Our target was an IrrE N-terminal-like domain-containing protein from the bacterium Caldicellulosiruptor hydrothermalis, and our sequence may cover just one domain of it. The site of interest lay mainly across its strands and the neighboring loops, where aliphatic and aromatic side chains sat among lysines, arginines and asparagines.

Here is the target sequence: MRYKADEIERIVGKLINKCGRCSPYDIARENNIIVLKIPLGNVYGFYKHIKRNKFIFLNCDIDEQMQLLACSHELGHAVLHPKENTVWLQSFTLFSTNRLEIEANLFALSLLKHVSKFDYFALANLLRIPETIIKTSIGW

And here is the 64-residue minibinder we started from: QKSKKSKALAKIWKLLRKQLEEFFKERRKRNGKDDKDDEEDIEEILKEFKEIMEEPLEYQEKNQ

Modelled complex:
Amino acid sequence: MRYKADEIERIVGKLINKCGRCSPYDIARENNIIVLKIPLGNVYGFYKHIKRNKFIFLNCDIDEQMQLLACSHELGHAVLHPKENTVWLQSFTLFSTNRLEIEANLFALSLLKHVSKFDYFALANLLRIPETIIKTSIGW
Amino acid sequence: QKSKKSKALAKIWKLLRKQLEEFFKERRKRNGKDDKDDEEDIEEILKEFKEIMEEPLEYQEKNQ
Repeated sequence: MRYKADEIERIVGKLINKCGRCSPYDIARENNIIVLKIPLGNVYGFYKHIKRNKFIFLNCDIDEQMQLLACSHELGHAVLHPKENTVWLQSFTLFSTNRLEIEANLFALSLLKHVSKFDYFALANLLRIPETIIKTSIGW
Repeated sequence: QKSKKSKALAKIWKLLRKQLEEFFKERRKRNGKDDKDDEEDIEEILKEFKEIMEEPLEYQEKNQ
């Protein structure tokens, strides 16, 4: 399914309102998504839907801020692309032009703007999200 | 493949299995559900994870 940026913002808003918190870990828990932290080498994390369970695997060997970003990105896959298998590489997936990865990055950005530790526009630039999409779709 | 890589992967498998067993054990206690399906899920999860860690990363990008 194709998502516009304003649809992604609305989905994130509903998740935050339902959960009462904006932490991606809290949102995952409230939505029965299992978050596990293990050594993953050069992979930031990935999402897997295995039978009746949804998993987010995070690299325990990267810093906490990158774990939070990775969790938010994979949560985007769990919510927007529940049946797609994805892997987020430390060196490559930050610049993906793949539509599913762009949507997951928009989800992460939309969620993390509510987490005070992140500079929203610095994060959008890191994720290579066009400013025009940001300004027209999520009200920034 | 190499002994060093095999030992590192064995540690990861042990850690992952332990985390999954603890998670499903706590969920069973809360829900009162039997654990037959949980053990099968654990084995399938471990199989899927093993495939991810052993595949070339550029090959995995094609699935995006």

All the structures and binding effects here were computed, and would need experiments to confirm them. A script chose the swaps, and each variant was compared with the best design up to that point, which I'll call the parent sequence. The starting design had no reliable pose on the target.

We began with D41E, and predicted binding came out level with the parent sequence. This swap in the binder's second helix kept the negative charge and added one methylene of reach. Neither version settled convincingly onto the target, so there were no contacts to interpret, and we kept the starting design.

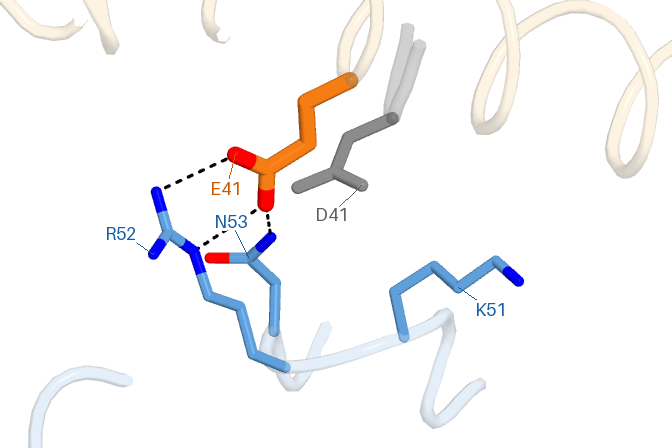
D41E beside target Lys51, Arg52 and Asn53, with the old side chain in gray, the new one in orange and target residues in blue. These views use one predicted model apiece and draw its polar contacts as dashes; the text counts only contacts that most of the models share.

The binder with Q19R + F49P was predicted to be a comparable hit to the parent sequence. It gained a positive charge in the first helix and traded an aromatic ring in the second for proline, which tends to disrupt helices. Its placement remained uncertain, so the tie said little about either position. We kept neither swap.

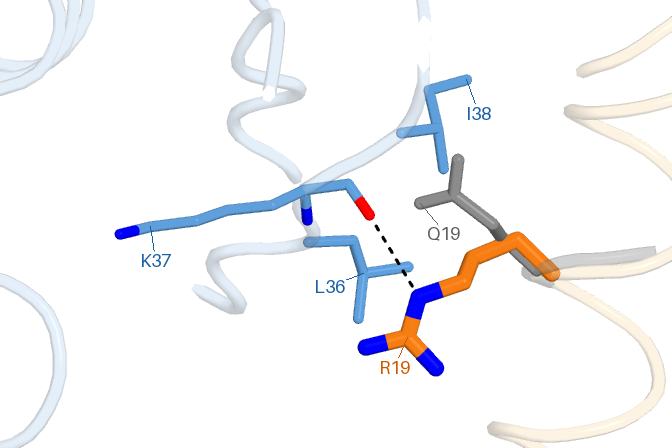
Q19R near target Leu36, Lys37 and Ile38, with the old binder laid onto the new pose.

For P56L, the computed effect on affinity was beneficial. The binder now had a defined pose, with its new Leu56 resting against target Val43 and Trp88. Leucine probably helped in two ways, by supplying the backbone hydrogen bond that proline cannot donate within a helix, and by offering a greasy side chain to a greasy patch. This variant became the parent sequence.

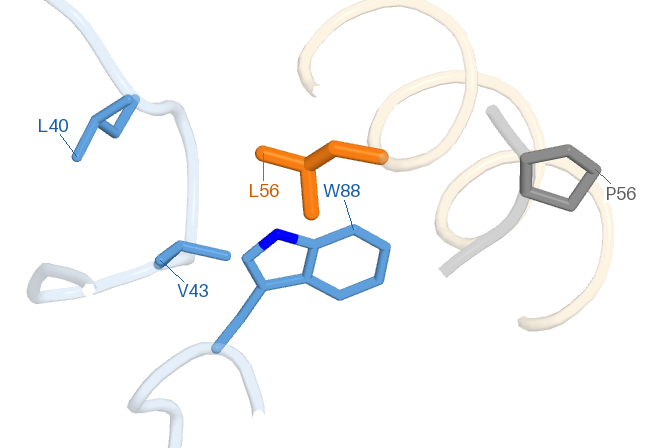
P56L with target Leu40, Val43 and Trp88, the old binder laid onto the new pose.

Next came I45N, and predicted affinity improved greatly. In the second helix, binder Ile45 had leaned on target Ile50 and Phe55, whereas asparagine kept only Phe55. Binder Phe49 also left target Ile38. But the first helix gained ground, with binder Ile12, Leu16 and Gln19 meeting target Ile38, Phe57 and Lys37, respectively. The local contacts did not explain the gain, and my inference is that the polar residue favored a better seating of the whole binder. We carried it forward.

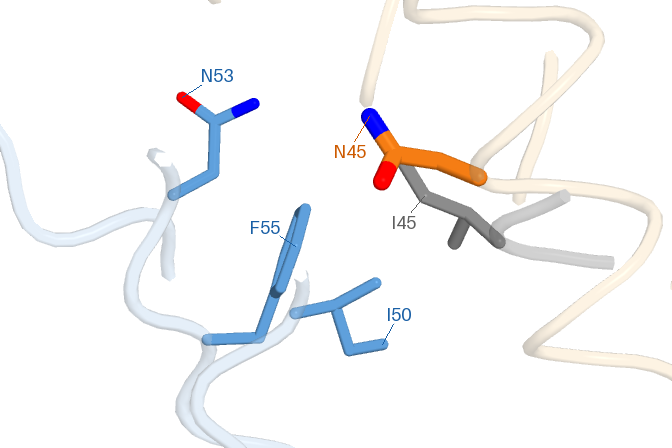
I45N among target Ile50, Asn53 and Phe55.

When we examined K62R, the prediction was parity with the parent sequence. Near the end of the binder's second helix, neither lysine nor arginine held a lasting contact with the target, and the charge was unchanged. We left this swap behind.

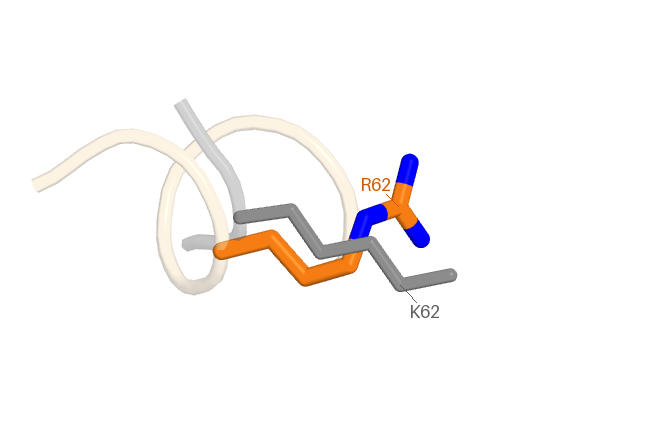
K62R, with no target residue close enough to be drawn.

With L57F, the modelled binder was about as strong a hit as the parent sequence. Neither the binder's leucine nor the phenylalanine replacing it engaged the target consistently, so the larger ring apparently had little to work with. The parent sequence stayed as it was.

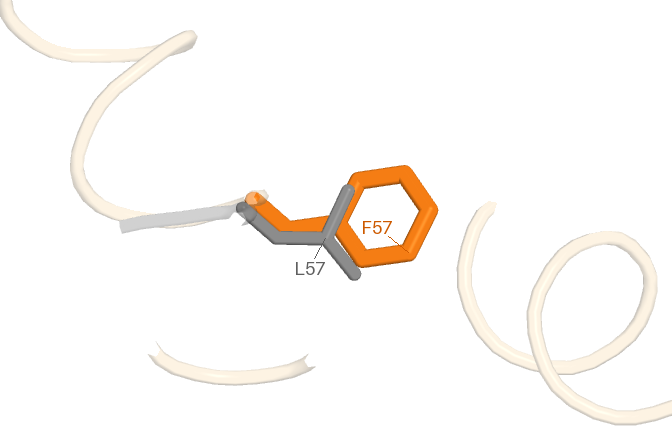
L57F, with no target residue near enough to be shown.

From L16Y, essentially no effect on affinity was expected. Binder Leu16, in the first helix, had nestled against target Leu36, Ile38 and Phe57, and the bulkier tyrosine retained only Leu36. Around it, binder Phe49 traded target Leu36 and Ile50 for Ile38, and binder Ile12 lost Ile38. Binder Asn45 reached target Ile50, and binder Asp37 formed a salt bridge with target Arg52. Gains and losses seemed to cancel, and we did not keep the tyrosine.

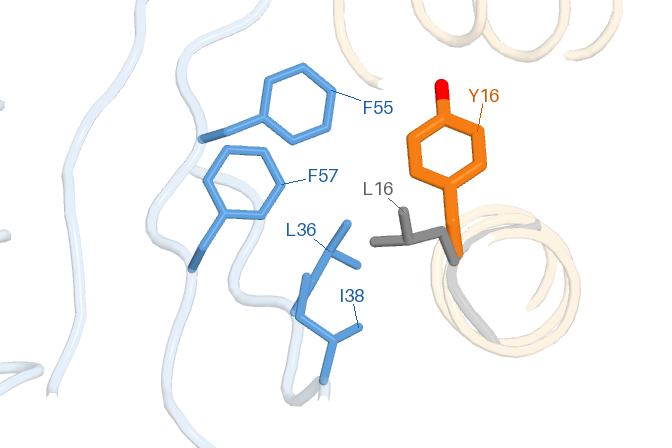
L16Y with target Leu36, Ile38, Phe55 and Phe57.

Then came I52E + L57F, and predicted affinity worsened sharply. Binder Ile52 had lain against target Phe46 and Lys48. Glutamate kept Phe46, formed a salt bridge with Lys48, and both touched and hydrogen-bonded to Trp88, while binder Phe57 still found no regular partner. Those attractive local contacts did not explain the drop. Farther away, though, binder Gln19 lost target Lys37 and binder Phe49 lost target Leu36. Since L57F alone had been neutral, I suspect that the glutamate, or the pairing, unsettled the fit in this particular background. We dropped the variant.

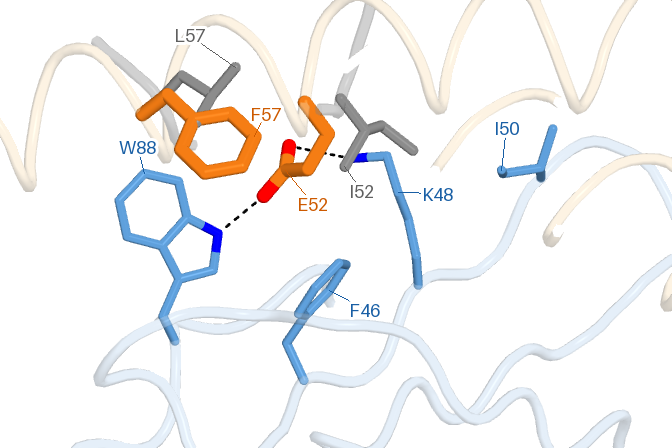
I52E + L57F, with target Phe46, Lys48, Ile50 and Trp88.

For F23V, the binding calculation gave a tie with the parent sequence. In the first helix, binder Phe23 had covered target Asn32 and Ile34, and the smaller valine reached only Ile34. One turn along, binder Arg27 picked up contact with target Ile34 and a hydrogen bond to target Asn53, perhaps making up the difference. The parent sequence was unchanged.

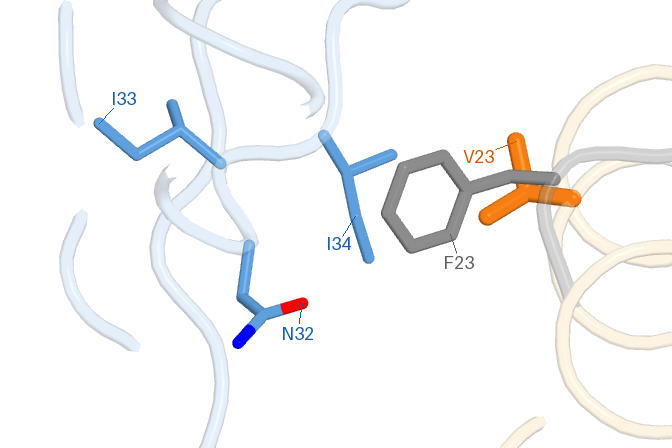
F23V beside target Asn32, Ile33 and Ile34.

The binder carrying E55L + Y59D was a weaker predicted hit than the parent sequence. Late in the second helix, binder Glu55 and Tyr59 had both rested on target Trp88, and the tyrosine had also touched and hydrogen-bonded to target Gln90. Leucine made no lasting contact, and the short aspartate only grazed those two residues. Binder Ile12 also lost target Ile38, though binder Arg27 gained a hydrogen bond to target Asn53. Uncovering the tryptophan was a plausible cost, but we could not divide it between the swaps. Neither was kept.

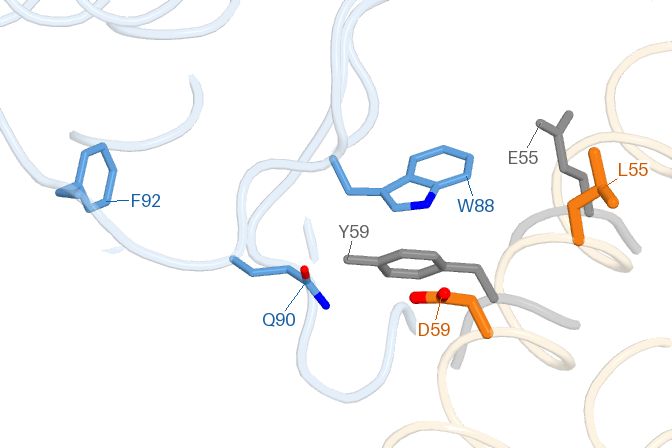
E55L + Y59D near target Trp88, Gln90 and Phe92.

Combining F23V + D41E + L57F had a beneficial effect on predicted affinity. Binder Val23 again held target Ile34 and gave up Asn32, while binder Phe24 slipped off Ile34 and binder Phe57 remained without a steady partner. Binder Asp41 had formed a salt bridge with target Arg52; the longer glutamate kept it and added a hydrogen bond to target Asn53, which binder Arg27 also reached. That polar network may have helped, but each swap had been neutral alone, D41E before there was a reliable pose, so none could claim the credit. All three entered the parent sequence.

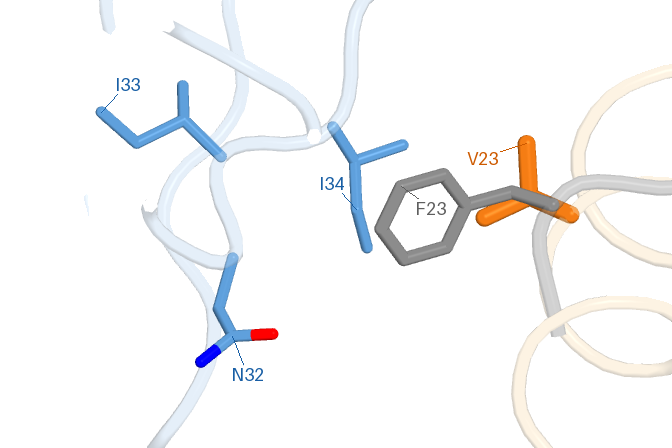
F23V, one swap of this variant, with target Asn32, Ile33 and Ile34.

We moved on to K33Q, and computed affinity was maintained. This position lay in the loop between the binder's helices, and neither residue held on to the target. Removing the charge there seemed to matter little, so the lysine stayed.

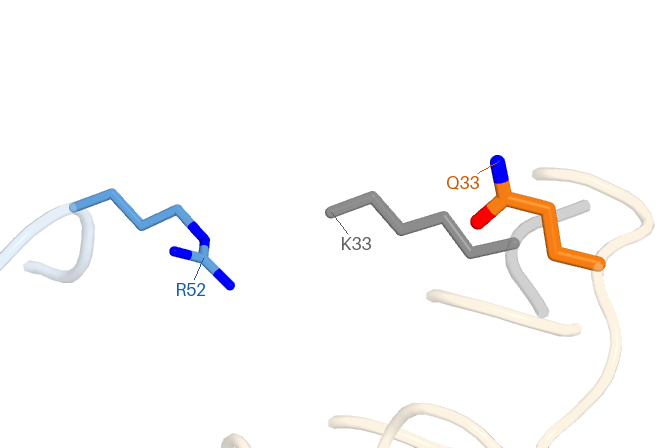
K33Q with target Arg52.

For F24V + R30V + Q60P, the predicted result was a large loss relative to the parent sequence. In the first helix, binder Phe24 had only brushed target Ile34 and Asn53, and binder Arg30 had sat near the like-charged target Arg29. In the second, binder Gln60 had hydrogen-bonded to target Asn42 and the backbone of Leu40. After the swaps, no dependable pose remained. Proline could not make those bonds and may have distorted the helix, but valine is also a poor helix former, so the cause stayed open. We discarded all three.

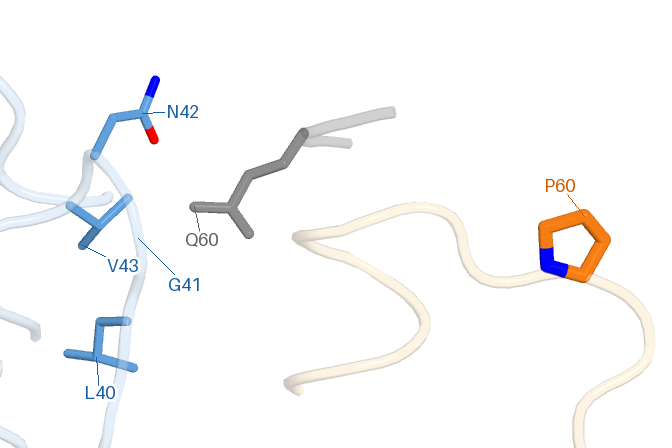
Q60P near target Leu40, Gly41, Asn42 and Val43, with the variant laid onto the earlier design's pose.

With L16I + F49W, the binder was predicted to be a much weaker hit. Binder Leu16 had touched target Leu36, Ile38 and Phe57, and isoleucine kept only Ile38. Binder Phe49 had sat on target Leu36, Ile50, Phe55 and Phe57, and tryptophan exchanged Leu36 for Phe46. Binder Ile52 lost target Trp88, although binder Leu20 gained target Leu36, and binder Phe24 and Arg27 gained Ile34. The bigger ring, the differently branched isoleucine, or both may have shifted the helices on this hydrophobic surface. We kept the parent sequence.

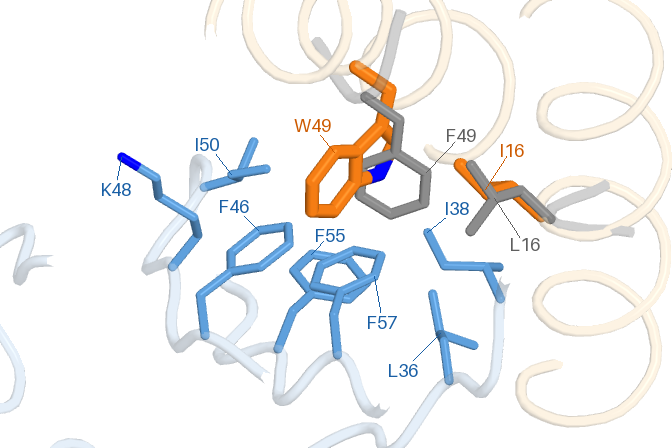
L16I + F49W with target Leu36, Ile38, Phe46, Lys48, Ile50, Phe55 and Phe57.

The modelled effect of F49I + I52E on affinity was favorable. Binder Ile49 kept target Ile50, Phe55 and Phe57, giving up Leu36. Binder Glu52 lost the old isoleucine's packing with target Ile50 and Trp88, but stayed against Phe46 and Lys48, with a salt bridge to Lys48 and a hydrogen bond to Trp88. Binder Leu56 spread onto target Leu40 and Phe46, and binder Asn45 hydrogen-bonded to target Asn53. Meanwhile, binder Ile12 and Leu16 loosened from target Ile38, and Leu16 from Leu36 too.

Remember that I52E had appeared in a large predicted loss. Perhaps the smaller residue at binder position 49 let the second helix settle enough to benefit from it, although the parent sequence had changed in other ways as well. We carried both swaps forward.

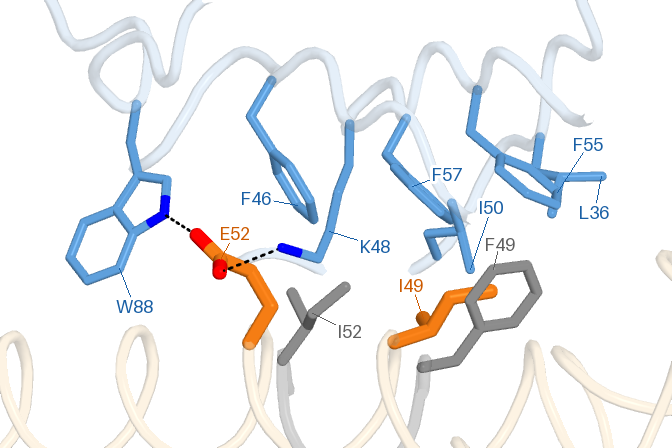
F49I + I52E with target Leu36, Phe46, Lys48, Ile50, Phe55, Phe57 and Trp88.

Next was L16F + E41M + E48D, and expected affinity fell steeply. Binder Phe16 rested on target Leu36, which the leucine had by then only skimmed, and binder Asp48 kept glutamate's contact with target Ile50. Uncharged Met41, however, lost the binder's salt bridge to target Arg52 and its hydrogen bond to Asn53. Binder Leu56 also left target Phe46, while the first helix gained contacts with target Asn32, Ile34 and Lys37. The missing acid was my leading suspect, though it was never tested alone. We kept none of these swaps.

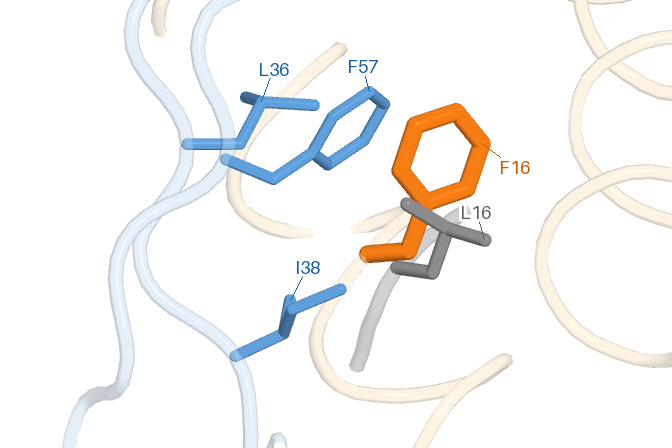
L16F with target Leu36, Ile38 and Phe57.

When we examined R27T + Q60F, predicted binding fell far below that of the parent sequence. Binder Thr27 lost arginine's hydrogen bond to target Asn53, though it also removed a positive charge from beside target Arg52. Binder Phe60 lay against target Val43 and Phe92, giving up glutamine's hydrogen bonds to Asn42 and the Leu40 backbone. The binder's Glu41 lost its salt bridge to target Arg52, and its Glu52 lost the bond to target Trp88. New packing, including some from the first helix, apparently could not replace those polar anchors, and we set the variant aside.

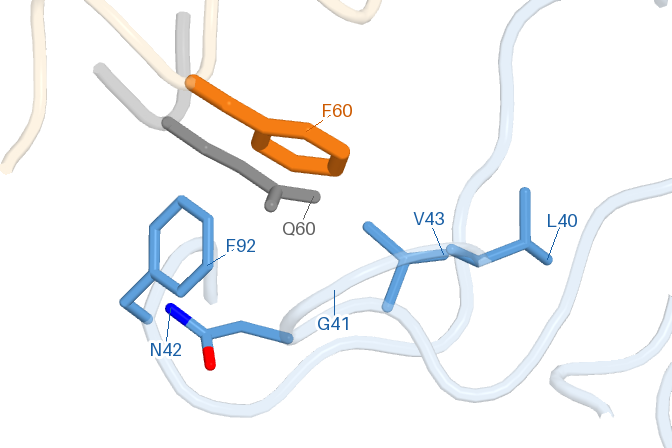
Q60F with target Leu40, Gly41, Asn42, Val43 and Phe92.

The best design overall therefore carried F23V + D41E + I45N + F49I + I52E + P56L + L57F. It had a confidently modelled interface and was predicted to bind far better than the starting design.

Here is its sequence: QKSKKSKALAKIWKLLRKQLEEVFKERRKRNGKDDKDDEEEIEENLKEIKEEMEELFEYQEKNQ

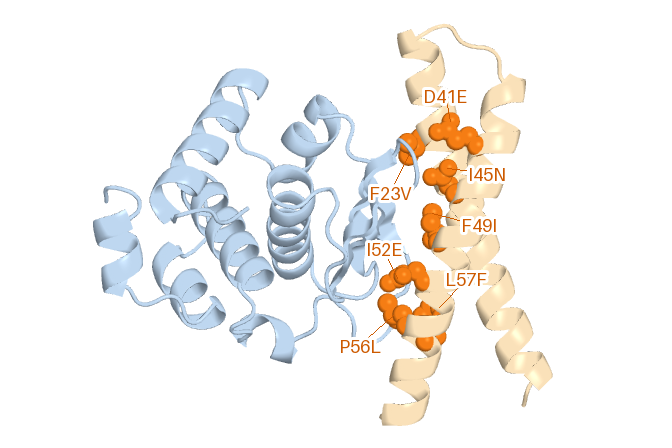
The whole final complex, with the target in pale blue, the binder in pale orange and the side chains that differ from the start as orange spheres.

So what did this target want? The predictions favored an unbroken second helix with medium-sized hydrophobic side chains. Binder Ile49 covered target Ile50, Phe55 and Phe57, binder Met53 met target Ile38 and Phe46, and binder Leu56 lay among target Leu40, Val43, Phe46 and Trp88. Binder Glu55 and Tyr59 also covered Trp88, and binder Phe57 ended up against target Leu40. From the first helix, binder Ile12, Leu15, Leu20 and Val23 added nonpolar contact with target Pro39, Ile38, Phe55 and Ile34, respectively.

Around that core, the predictions favored well-placed polar groups. These were an acid at binder position 41 for target Arg52, binder Asn45 and Arg27 for target Asn53, and binder Gln60 for target Asn42 and the Leu40 backbone. Binder Glu52 suited target Lys48 and Trp88, but was favored only in the background containing Ile49.

The predictions argued against proline at binder position 56. More tentatively, because those swaps came in groups, they argued against tryptophan at binder position 49, uncovering target Trp88, and trading the hydrogen-bonding groups at binder positions 41 and 60 for nonpolar ones.